Side-chain replacements in a minibinder designed against a right-handed beta helix domain-containing protein

The target was a right-handed beta helix domain-containing protein from Erysipelotrichales, possibly a single domain of it.

Target sequence: MRVIKNQTFDEERALYGSNQVEIVGCQFDGDADGESACKECSNLIVNDCYFNLRYPFWHNHTLSIKESTLTENCRAALWYSSDITIDNTSMLGIKALRECHHVKINDCTIQSPEFGWSVDDIEMN

Starting binder sequence: GRMRMFKLTDEEQLVVNISDQGIAVLQVERKKGEGYVPAGQPLIIPAAEADAAIKRFREEAARQ

Predicted complex (target, then binder):
């Protein structure tokens, strides 16, 4: 598994289409205001990362997010994604989940207006 | 407590809330505007019966 540590990304689709990648201590923020940073990823592990840009995880398959922050600017974060686990993470962007399947959310702070829409098999603890 | 949700159809979802007291409350909800509202009366059963009930709701929805 490739590991990316302590990088800052602000370009559109910065890590698009990554497979079997772990990102640690990364920040998605900056003047380029790029969307969809981790779109179309599979087997992605996100640990201690900061997401201040929109639509980062559209079309993800097998995604683990832990110890991370998705700010109010990280709207529509997880559309069209499946096999998602989110632990000890702040999710403040609106419309976080649409058309998702098999989602487990544990020990998260969620302040996401319209949090879920057409989501099948989600468990929240 | 624990919450689970299942898509039943394009218009309806099943929300399941399981208390620490061993009670499960199953509520069908229907899309309205940009959110969901309750549709019909909730089913209140022992938590141990929740998986079987969820299966029945999903099977019934798939037949429609």
């Amino acid at each position: 598994m490739r590991v990316i540590k302590n990088q800052t990304f602000d370009e559109e689709r910065a890590l698009y289409g990554s497979n079997q990648v772990e990102i640690v201590g990364c920040q998605f923020d900056g003047d380029a205001d790029g969307e969809s940073a981790c779109k179309e990823c599979s087997n992605l592990i996100v640990n201690d990362c900061y997401f201040n840009l929109r639509y980062p995880f559209w079309h993800n398959h097998t995604l683990s997010i832990k110890e991370s922050t998705l700010t109010e600017n990280c709207r529509a974060a997880l559309w069209y994604s499946s096999d998602i686990t989110i632990d000890n993470t702040s999710m403040l962007g609106i419309k976080a989940l649409r058309e998702c399947h098999h989602v487990k959310i544990n020990d998260c702070t969620i302040q996401s207006p319209e949090f879920g829409w057409s989501v099948d098999d989600i468990e929240m603890n | 407590g624990r919450m689970r949700m299942f898509k039943l159809t394009d218009e309806e979802q099943l929300v399941v809330n399981i208390s620490d007291q061993g009670i499960a409350v199953l509520q069908v909800e229907r899309k309205k505007g940009e959110g969901y509202v309750p549709a019909g009366q909730p089913l209140i059963i022992p938590a141990a019966e929740a998986d079987a009930a969820i299966k029945r709701f999903r099977e019934e929805a798939a037949r429609q």

All structures and binding outcomes described here were predicted by computation, and none was measured.

Step 1 combined G35S and R58K in the starting design, which served as the first parent. Binder Gly35, in strand 4, grazed target Trp117, and Arg58, in the binder's helix, formed a salt bridge with target Asp120. Predicted binding under these replacements was severely impaired, and the parent was kept. The variant could not be placed reliably on the target. Lysine keeps the positive charge but may lack the reach of arginine, although the serine could also have been responsible.

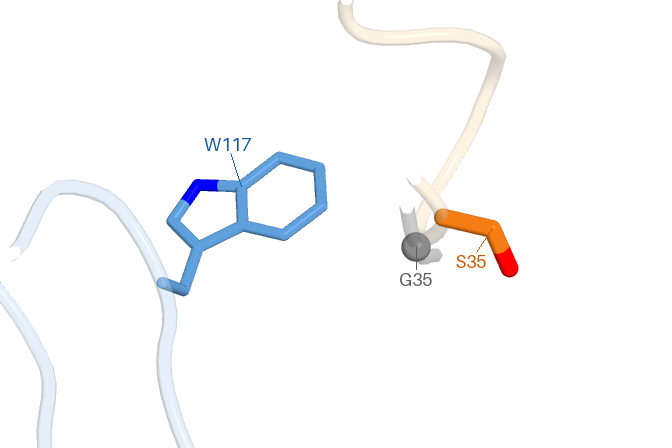
G35S near target Trp117, with the variant laid onto the parent's pose, the old side chain in gray, the new one in orange and target residues in blue. These views use one predicted model apiece and draw its polar contacts as dashes; some don't hold up in repeat predictions, and the text doesn't count them.

Step 2 introduced F6L in binder strand 1, where Phe6 lay against target Asp121. With F6L applied, contact with the target was expected to weaken sharply, and the replacement was dropped. No dependable bound arrangement emerged. Leucine is also hydrophobic, so the size or flat shape of the ring probably mattered.

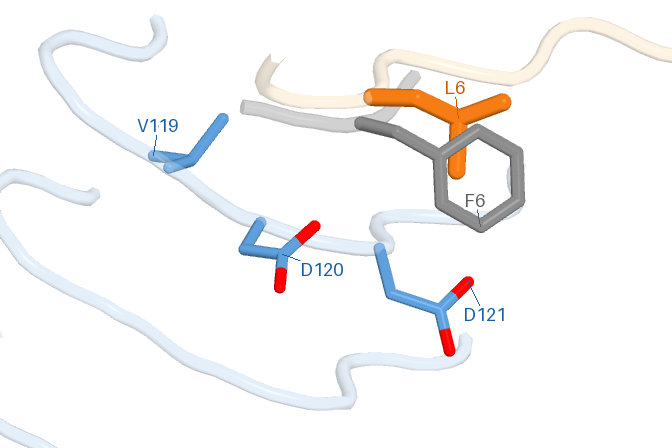
F6L with target Val119, Asp120 and Asp121.

Step 3 made the replacement R58N at the binder arginine that paired with target Asp120. All told, the R58N variant was predicted to bind far more weakly, and the parent stood. Its position on the target was uncertain. Asparagine is short and neutral and cannot form a salt bridge, which suggested that this charge pair was important.

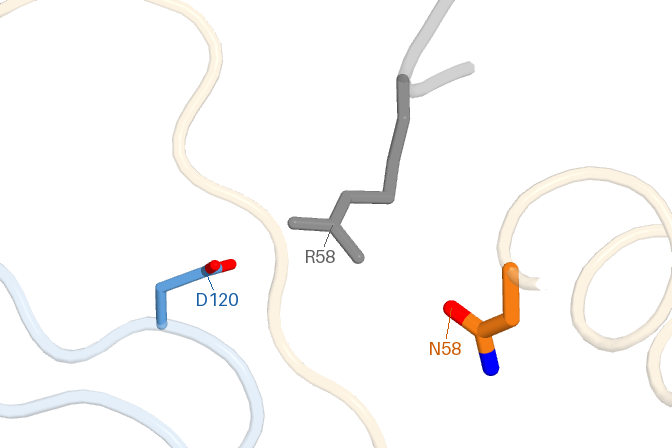
R58N near target Asp120, with the variant laid onto the parent's pose.

Step 4 combined R2S and R4N in binder strand 1. Arg2 rested against target Glu123 and Asn125 and formed a salt bridge with Glu123, while Arg4 paired with target Asp121 and also touched Glu123. As a result, computed affinity decreased greatly, and both replacements were discarded. No convincing complex was obtained. Removing long cationic side chains from an acidic stretch of the target was the likely cause, but their separate contributions could not be distinguished.

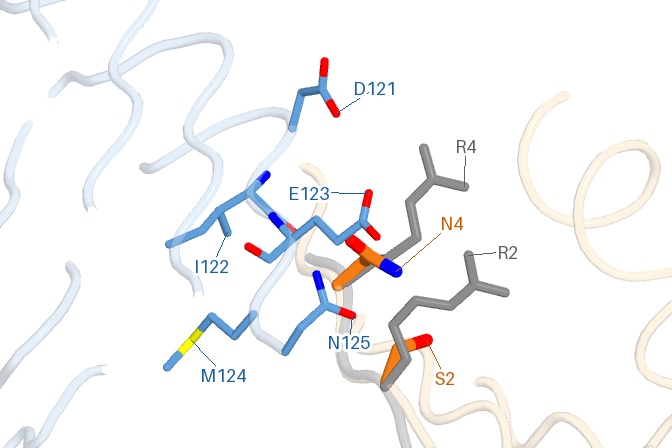
R2S and R4N with target Asp121 through Asn125, with the variant laid onto the parent's pose.

Step 5 paired F6Y with R58E. Binder Phe6 contacted target Asp121, and binder Arg58 was bridged to the adjacent target Asp120. Modelled binding under this pair was heavily impaired, leaving the parent in place. The binding mode was unresolved. Glutamate would face a like charge at Asp120, which could account for the loss by itself, so little was learned about tyrosine at position 6.

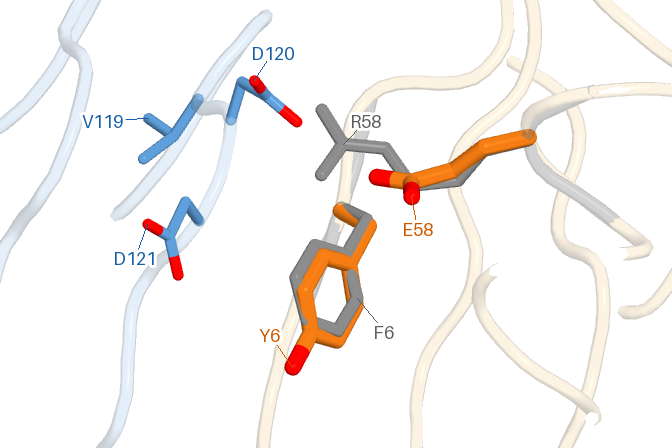
R58E and F6Y with target Val119, Asp120 and Asp121, with the variant laid onto the parent's pose.

Step 6 combined K7Y and Y36M. Binder Lys7, in strand 1, lay against target Asp120 and made a backbone hydrogen bond to it. Binder Tyr36, in strand 4, leaned on target Trp117 and hydrogen-bonded to the backbone of target Ser118. With both applied, contact was predicted to weaken greatly, and neither was retained. The variant had no well-defined placement. It had lost a positive charge near Asp120 as well as the ring and hydroxyl of Tyr36, and either loss might have contributed.

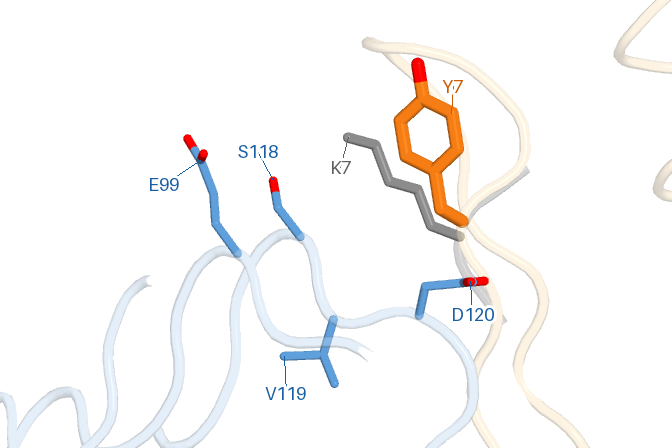
K7Y with target Glu99, Ser118, Val119 and Asp120.

Step 7 introduced A39V in a binder loop and K55A in the helix. Neither original residue made lasting contact with the target. Overall, the variant was predicted to bind more strongly, and it became the parent. Val39 and Ala55 also stayed clear of the target, so the contacts did not explain the gain. An effect on the binder's own fold was possible, but could not be assigned to either replacement.

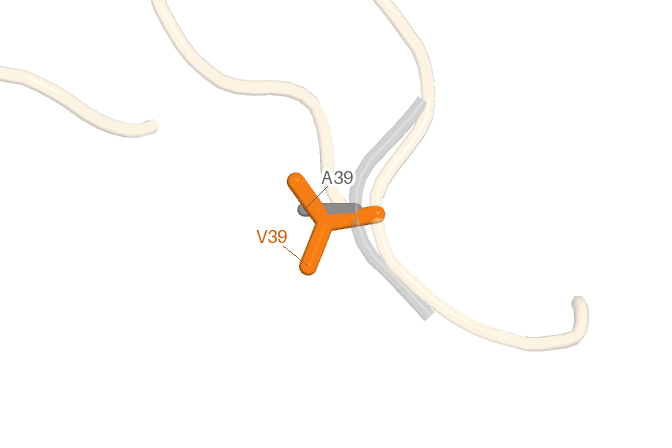
A39V, with no target residue close enough to be drawn.

Step 8 made the replacement E34R in a binder loop, where Glu34 touched target Glu114 and brought two negative charges close together. As a result of E34R, predicted affinity increased, and the arginine was carried forward with Val39 and Ala55. Arg34 still lay against Glu114 and now formed a salt bridge with it. Turning a repulsion into an attraction, while keeping a long side chain for packing, was the likely reason.

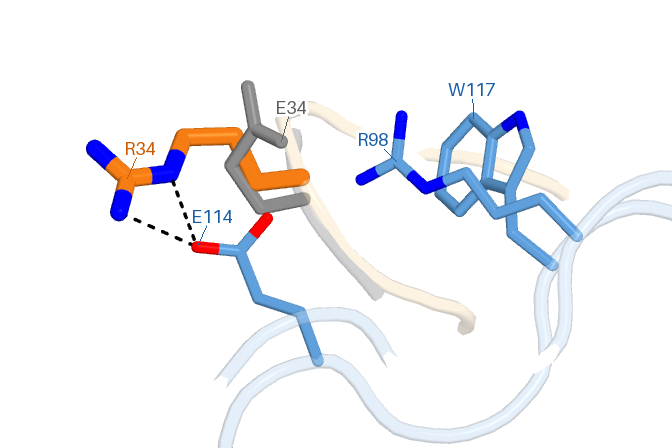
E34R with target Arg98, Glu114 and Trp117.

Step 9 introduced R58H at the binder's salt bridge to target Asp120. Binding under R58H was computed to be severely impaired, and the parent was unchanged. No trustworthy pose was found. Histidine is shorter than arginine and mostly uncharged at neutral pH, so, like asparagine, it was probably unable to sustain the bridge.

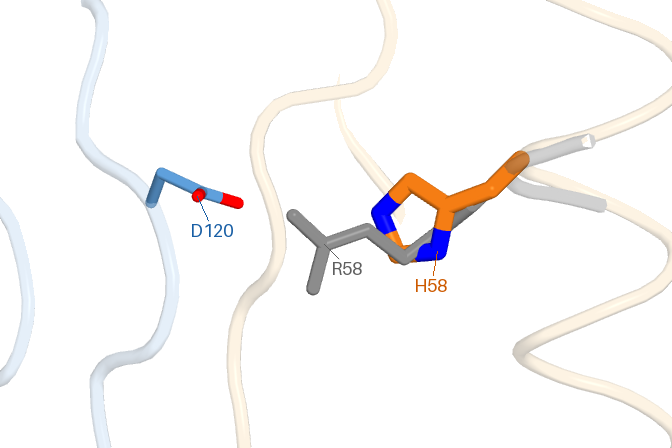
R58H near target Asp120, with the variant laid onto the parent's pose.

Step 10 combined I18T in binder strand 2 with V25E in strand 3. Neither Ile18 nor Val25 consistently touched the target. With these applied, the interaction was predicted to strengthen, and both replacements passed into the new parent. Thr18 and Glu25 likewise formed no persistent target contacts. Each put a polar side chain in place of a hydrophobic one, but the interface offered no explanation for the gain, and their effects were not separated.

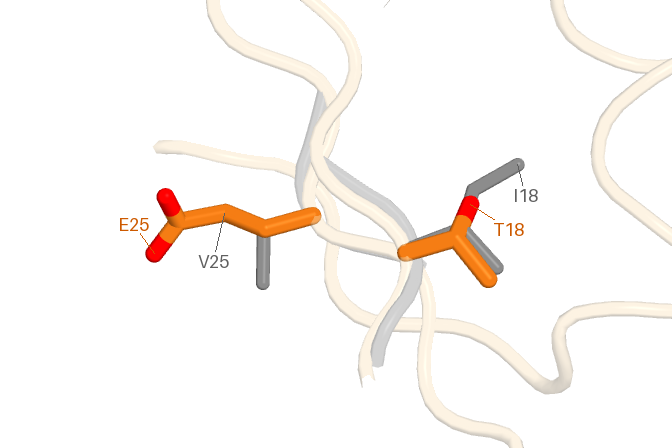
I18T and V25E, with no target residue close enough to be drawn.

Step 11 made the replacement R2H. Binder Arg2 lay along target Glu123 and Asn125 and was salt-bridged to Glu123. On the whole, the R2H variant was expected to bind much more weakly, and it was set aside. It could not be positioned with any certainty. This single replacement showed that position 2 was sensitive in its own right, probably because it needed the length and charge of arginine.

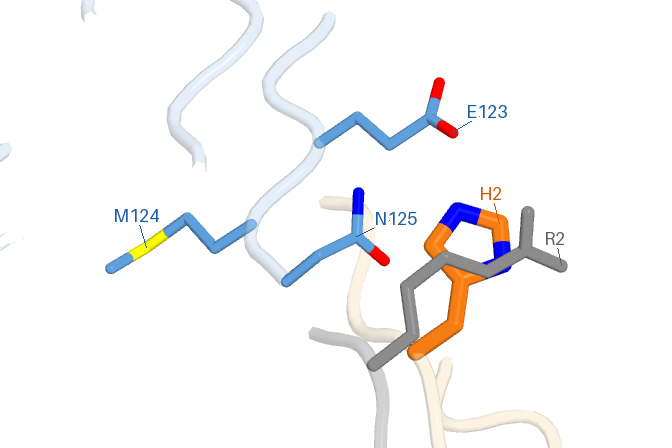
R2H with target Glu123, Met124 and Asn125.

Step 12 introduced Y36L. Binder Tyr36 rested on target Trp117 and hydrogen-bonded to the backbone of target Ser118. As a result of Y36L, modelled affinity fell steeply, and tyrosine was retained. Leu36 touched Trp117 and target Glu114 but made no bond to Ser118, and the binder shifted. Binder Met3 exchanged its backbone hydrogen bond with target Met124 for one with Ile122, against which it also packed. Binder Arg2 left target Asn125 and gained a salt bridge with Asp121, while binder Arg4 lost contact with target Glu123. The tyrosine ring and hydroxyl therefore seemed to help hold strand 1 in register.

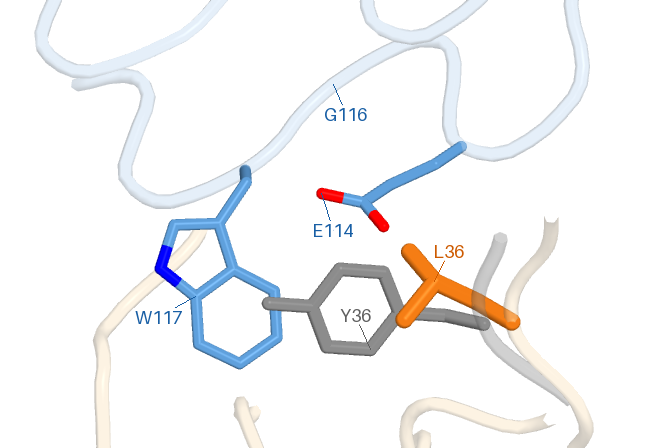
Y36L with target Glu114, Gly116 and Trp117, with the parent laid onto the new pose.

Step 13 combined Q13R and E60R. Binder Gln13, in strand 2, brushed target Val119, and Glu60, in the helix, had no regular target contact. Predicted binding under this pair was essentially preserved, and the parent was kept. Arg13 only skimmed target Gly116, and Arg60 remained off the interface. Elsewhere, binder Arg2 lost its salt bridge with target Glu123 and its contact with Asn125, so that bridge was apparently not indispensable in every setting. Neither new arginine found an acidic partner, which may explain why the added positive charge brought no net benefit.

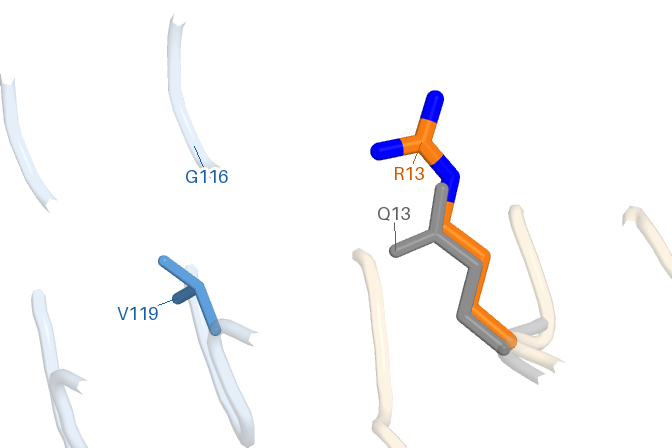
Q13R with target Gly116 and Val119.

Step 14 made the replacement R34E, restoring the starting residue where binder Arg34 lay against target Glu114 and formed a salt bridge with it. With R34E applied, contact was expected to weaken, and Arg34 stayed. Glu34 still touched Glu114, but like charges were again close together, and binder Met5 lost its packing against target Val119. This mirrored step 8 in a different background and supported an electrostatic explanation.

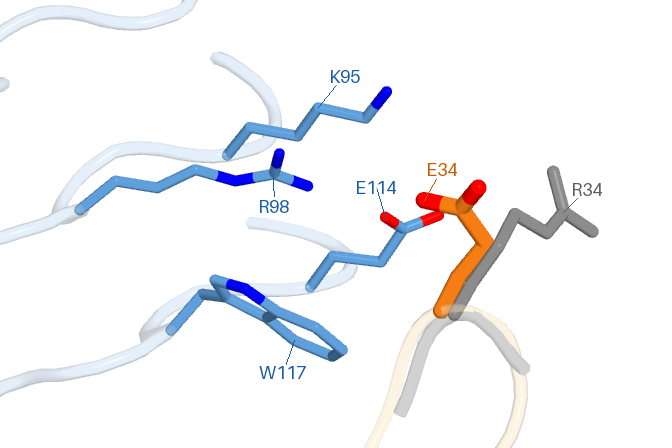
R34E with target Lys95, Arg98, Glu114 and Trp117.

Step 15 paired R34E with R58K, at the binder arginines bridged to target Glu114 and Asp120, respectively. Taken together, these gave a variant predicted to bind far more weakly, and it was not adopted. No reliable complex was modelled. Because R34E alone had cost less and had left a defined pose, lysine at position 58 appeared to add to the damage. As step 1 had suggested, Asp120 may need the longer reach and forked hydrogen bonding of arginine as well as its charge.

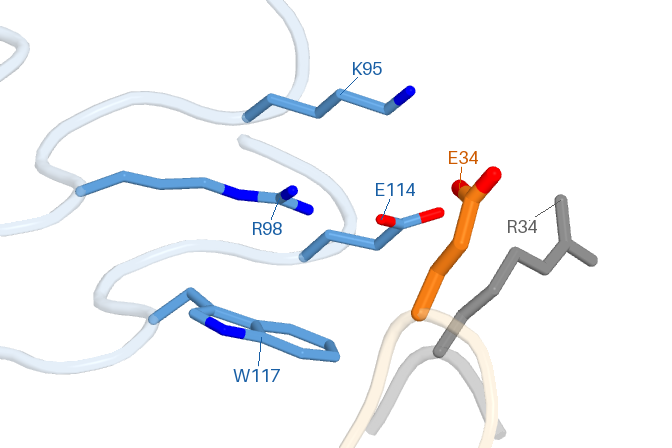
R34E with target Lys95, Arg98, Glu114 and Trp117.

Step 16 combined R2L and K31E. Binder Arg2 contacted target Asn125 and paired with Glu123, while binder Lys31, in strand 3, lay against target Trp117 and hydrogen-bonded to Ser118. As a result, predicted affinity dropped sharply, and the parent remained. The variant's placement was indeterminate. Leucine cannot pair with Glu123, and glutamate cannot donate a hydrogen bond as lysine does. Since position 2 was already known to be sensitive, the cost of K31E itself remained unclear.

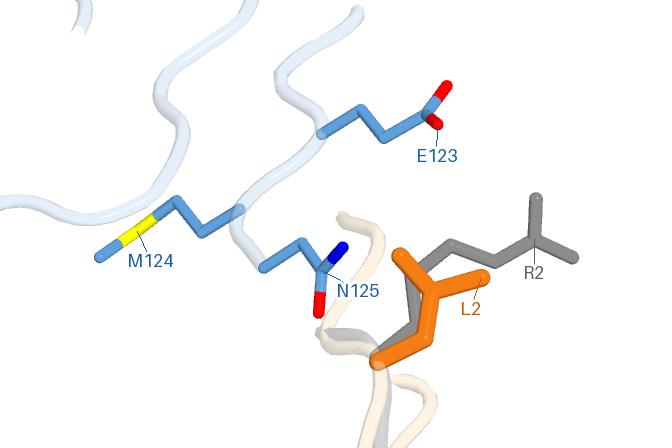
R2L with target Glu123, Met124 and Asn125.

Step 17 introduced R4D. In this parent, binder Arg4 lay against target Glu123 but no longer showed its original salt bridge with Asp121. Computed binding under R4D was greatly impaired, and the replacement was rejected. No credible bound structure resulted. A short acidic side chain would probably lose the packing and be repelled by target Asp121 and Glu123.

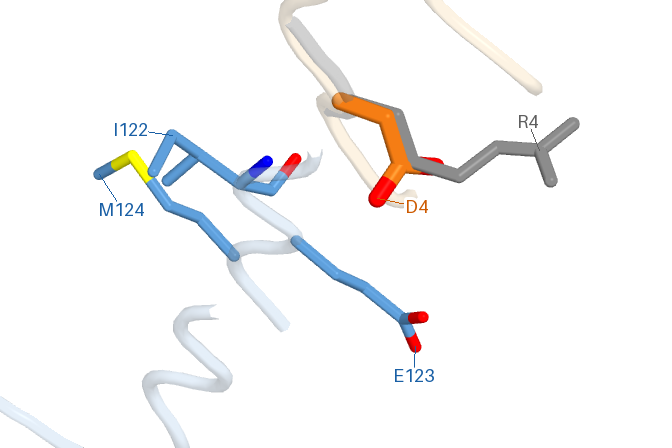
R4D with target Ile122, Glu123 and Met124, with the variant laid onto the parent's pose.

The best design overall was the parent established in step 10, carrying I18T, V25E, E34R, A39V and K55A. It was predicted to bind far better than the starting design, with a confidently modelled interface.

Final binder sequence: GRMRMFKLTDEEQLVVNTSDQGIAELQVERKKGRGYVPVGQPLIIPAAEADAAIARFREEAARQ

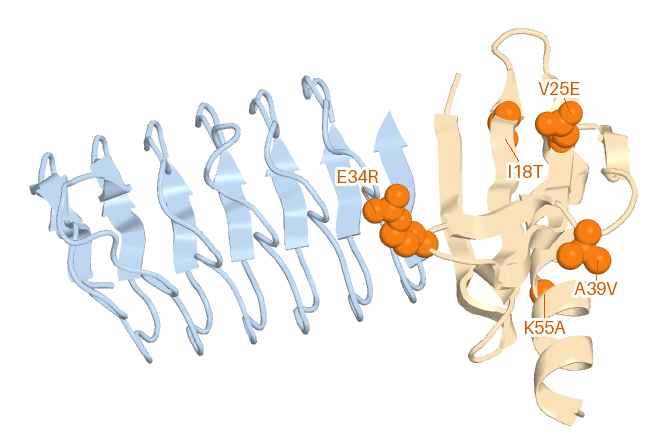
The whole final complex, with the target in pale blue, the binder in pale orange and the side chains that differ from the start as orange spheres.

The predictions favored a binder whose first strand paired with the target's C-terminal segment. Backbone hydrogen bonds joined binder Met3 to target Met124, Met5 to target Asp121 and Ile122, and Lys7 to target Val119 and Asp120. Binder Met5 also supplied hydrophobic packing against target Val119 and Ile122, although neither methionine was varied. Around this strand, the acidic target surface favored arginine at binder positions 2 and 4 beside Glu123, at 34 beside Glu114, and at 58 beside Asp120. Aromatic residues were preferred at binder position 6, where phenylalanine covered target Asp121, and at 36, where tyrosine engaged target Trp117 and Ser118. Binder Lys7 and Lys31 also belonged to the interface, but were replaced only alongside other residues.

The predictions argued against acidic residues facing the target's carboxylates, against shorter substitutes for the interface arginines, apparently including lysine at position 58, and against leucine in place of either aromatic ring. Extra arginines without an acidic partner offered no predicted advantage, whereas two pairs of replacements away from the interface were favored for reasons the contacts did not reveal.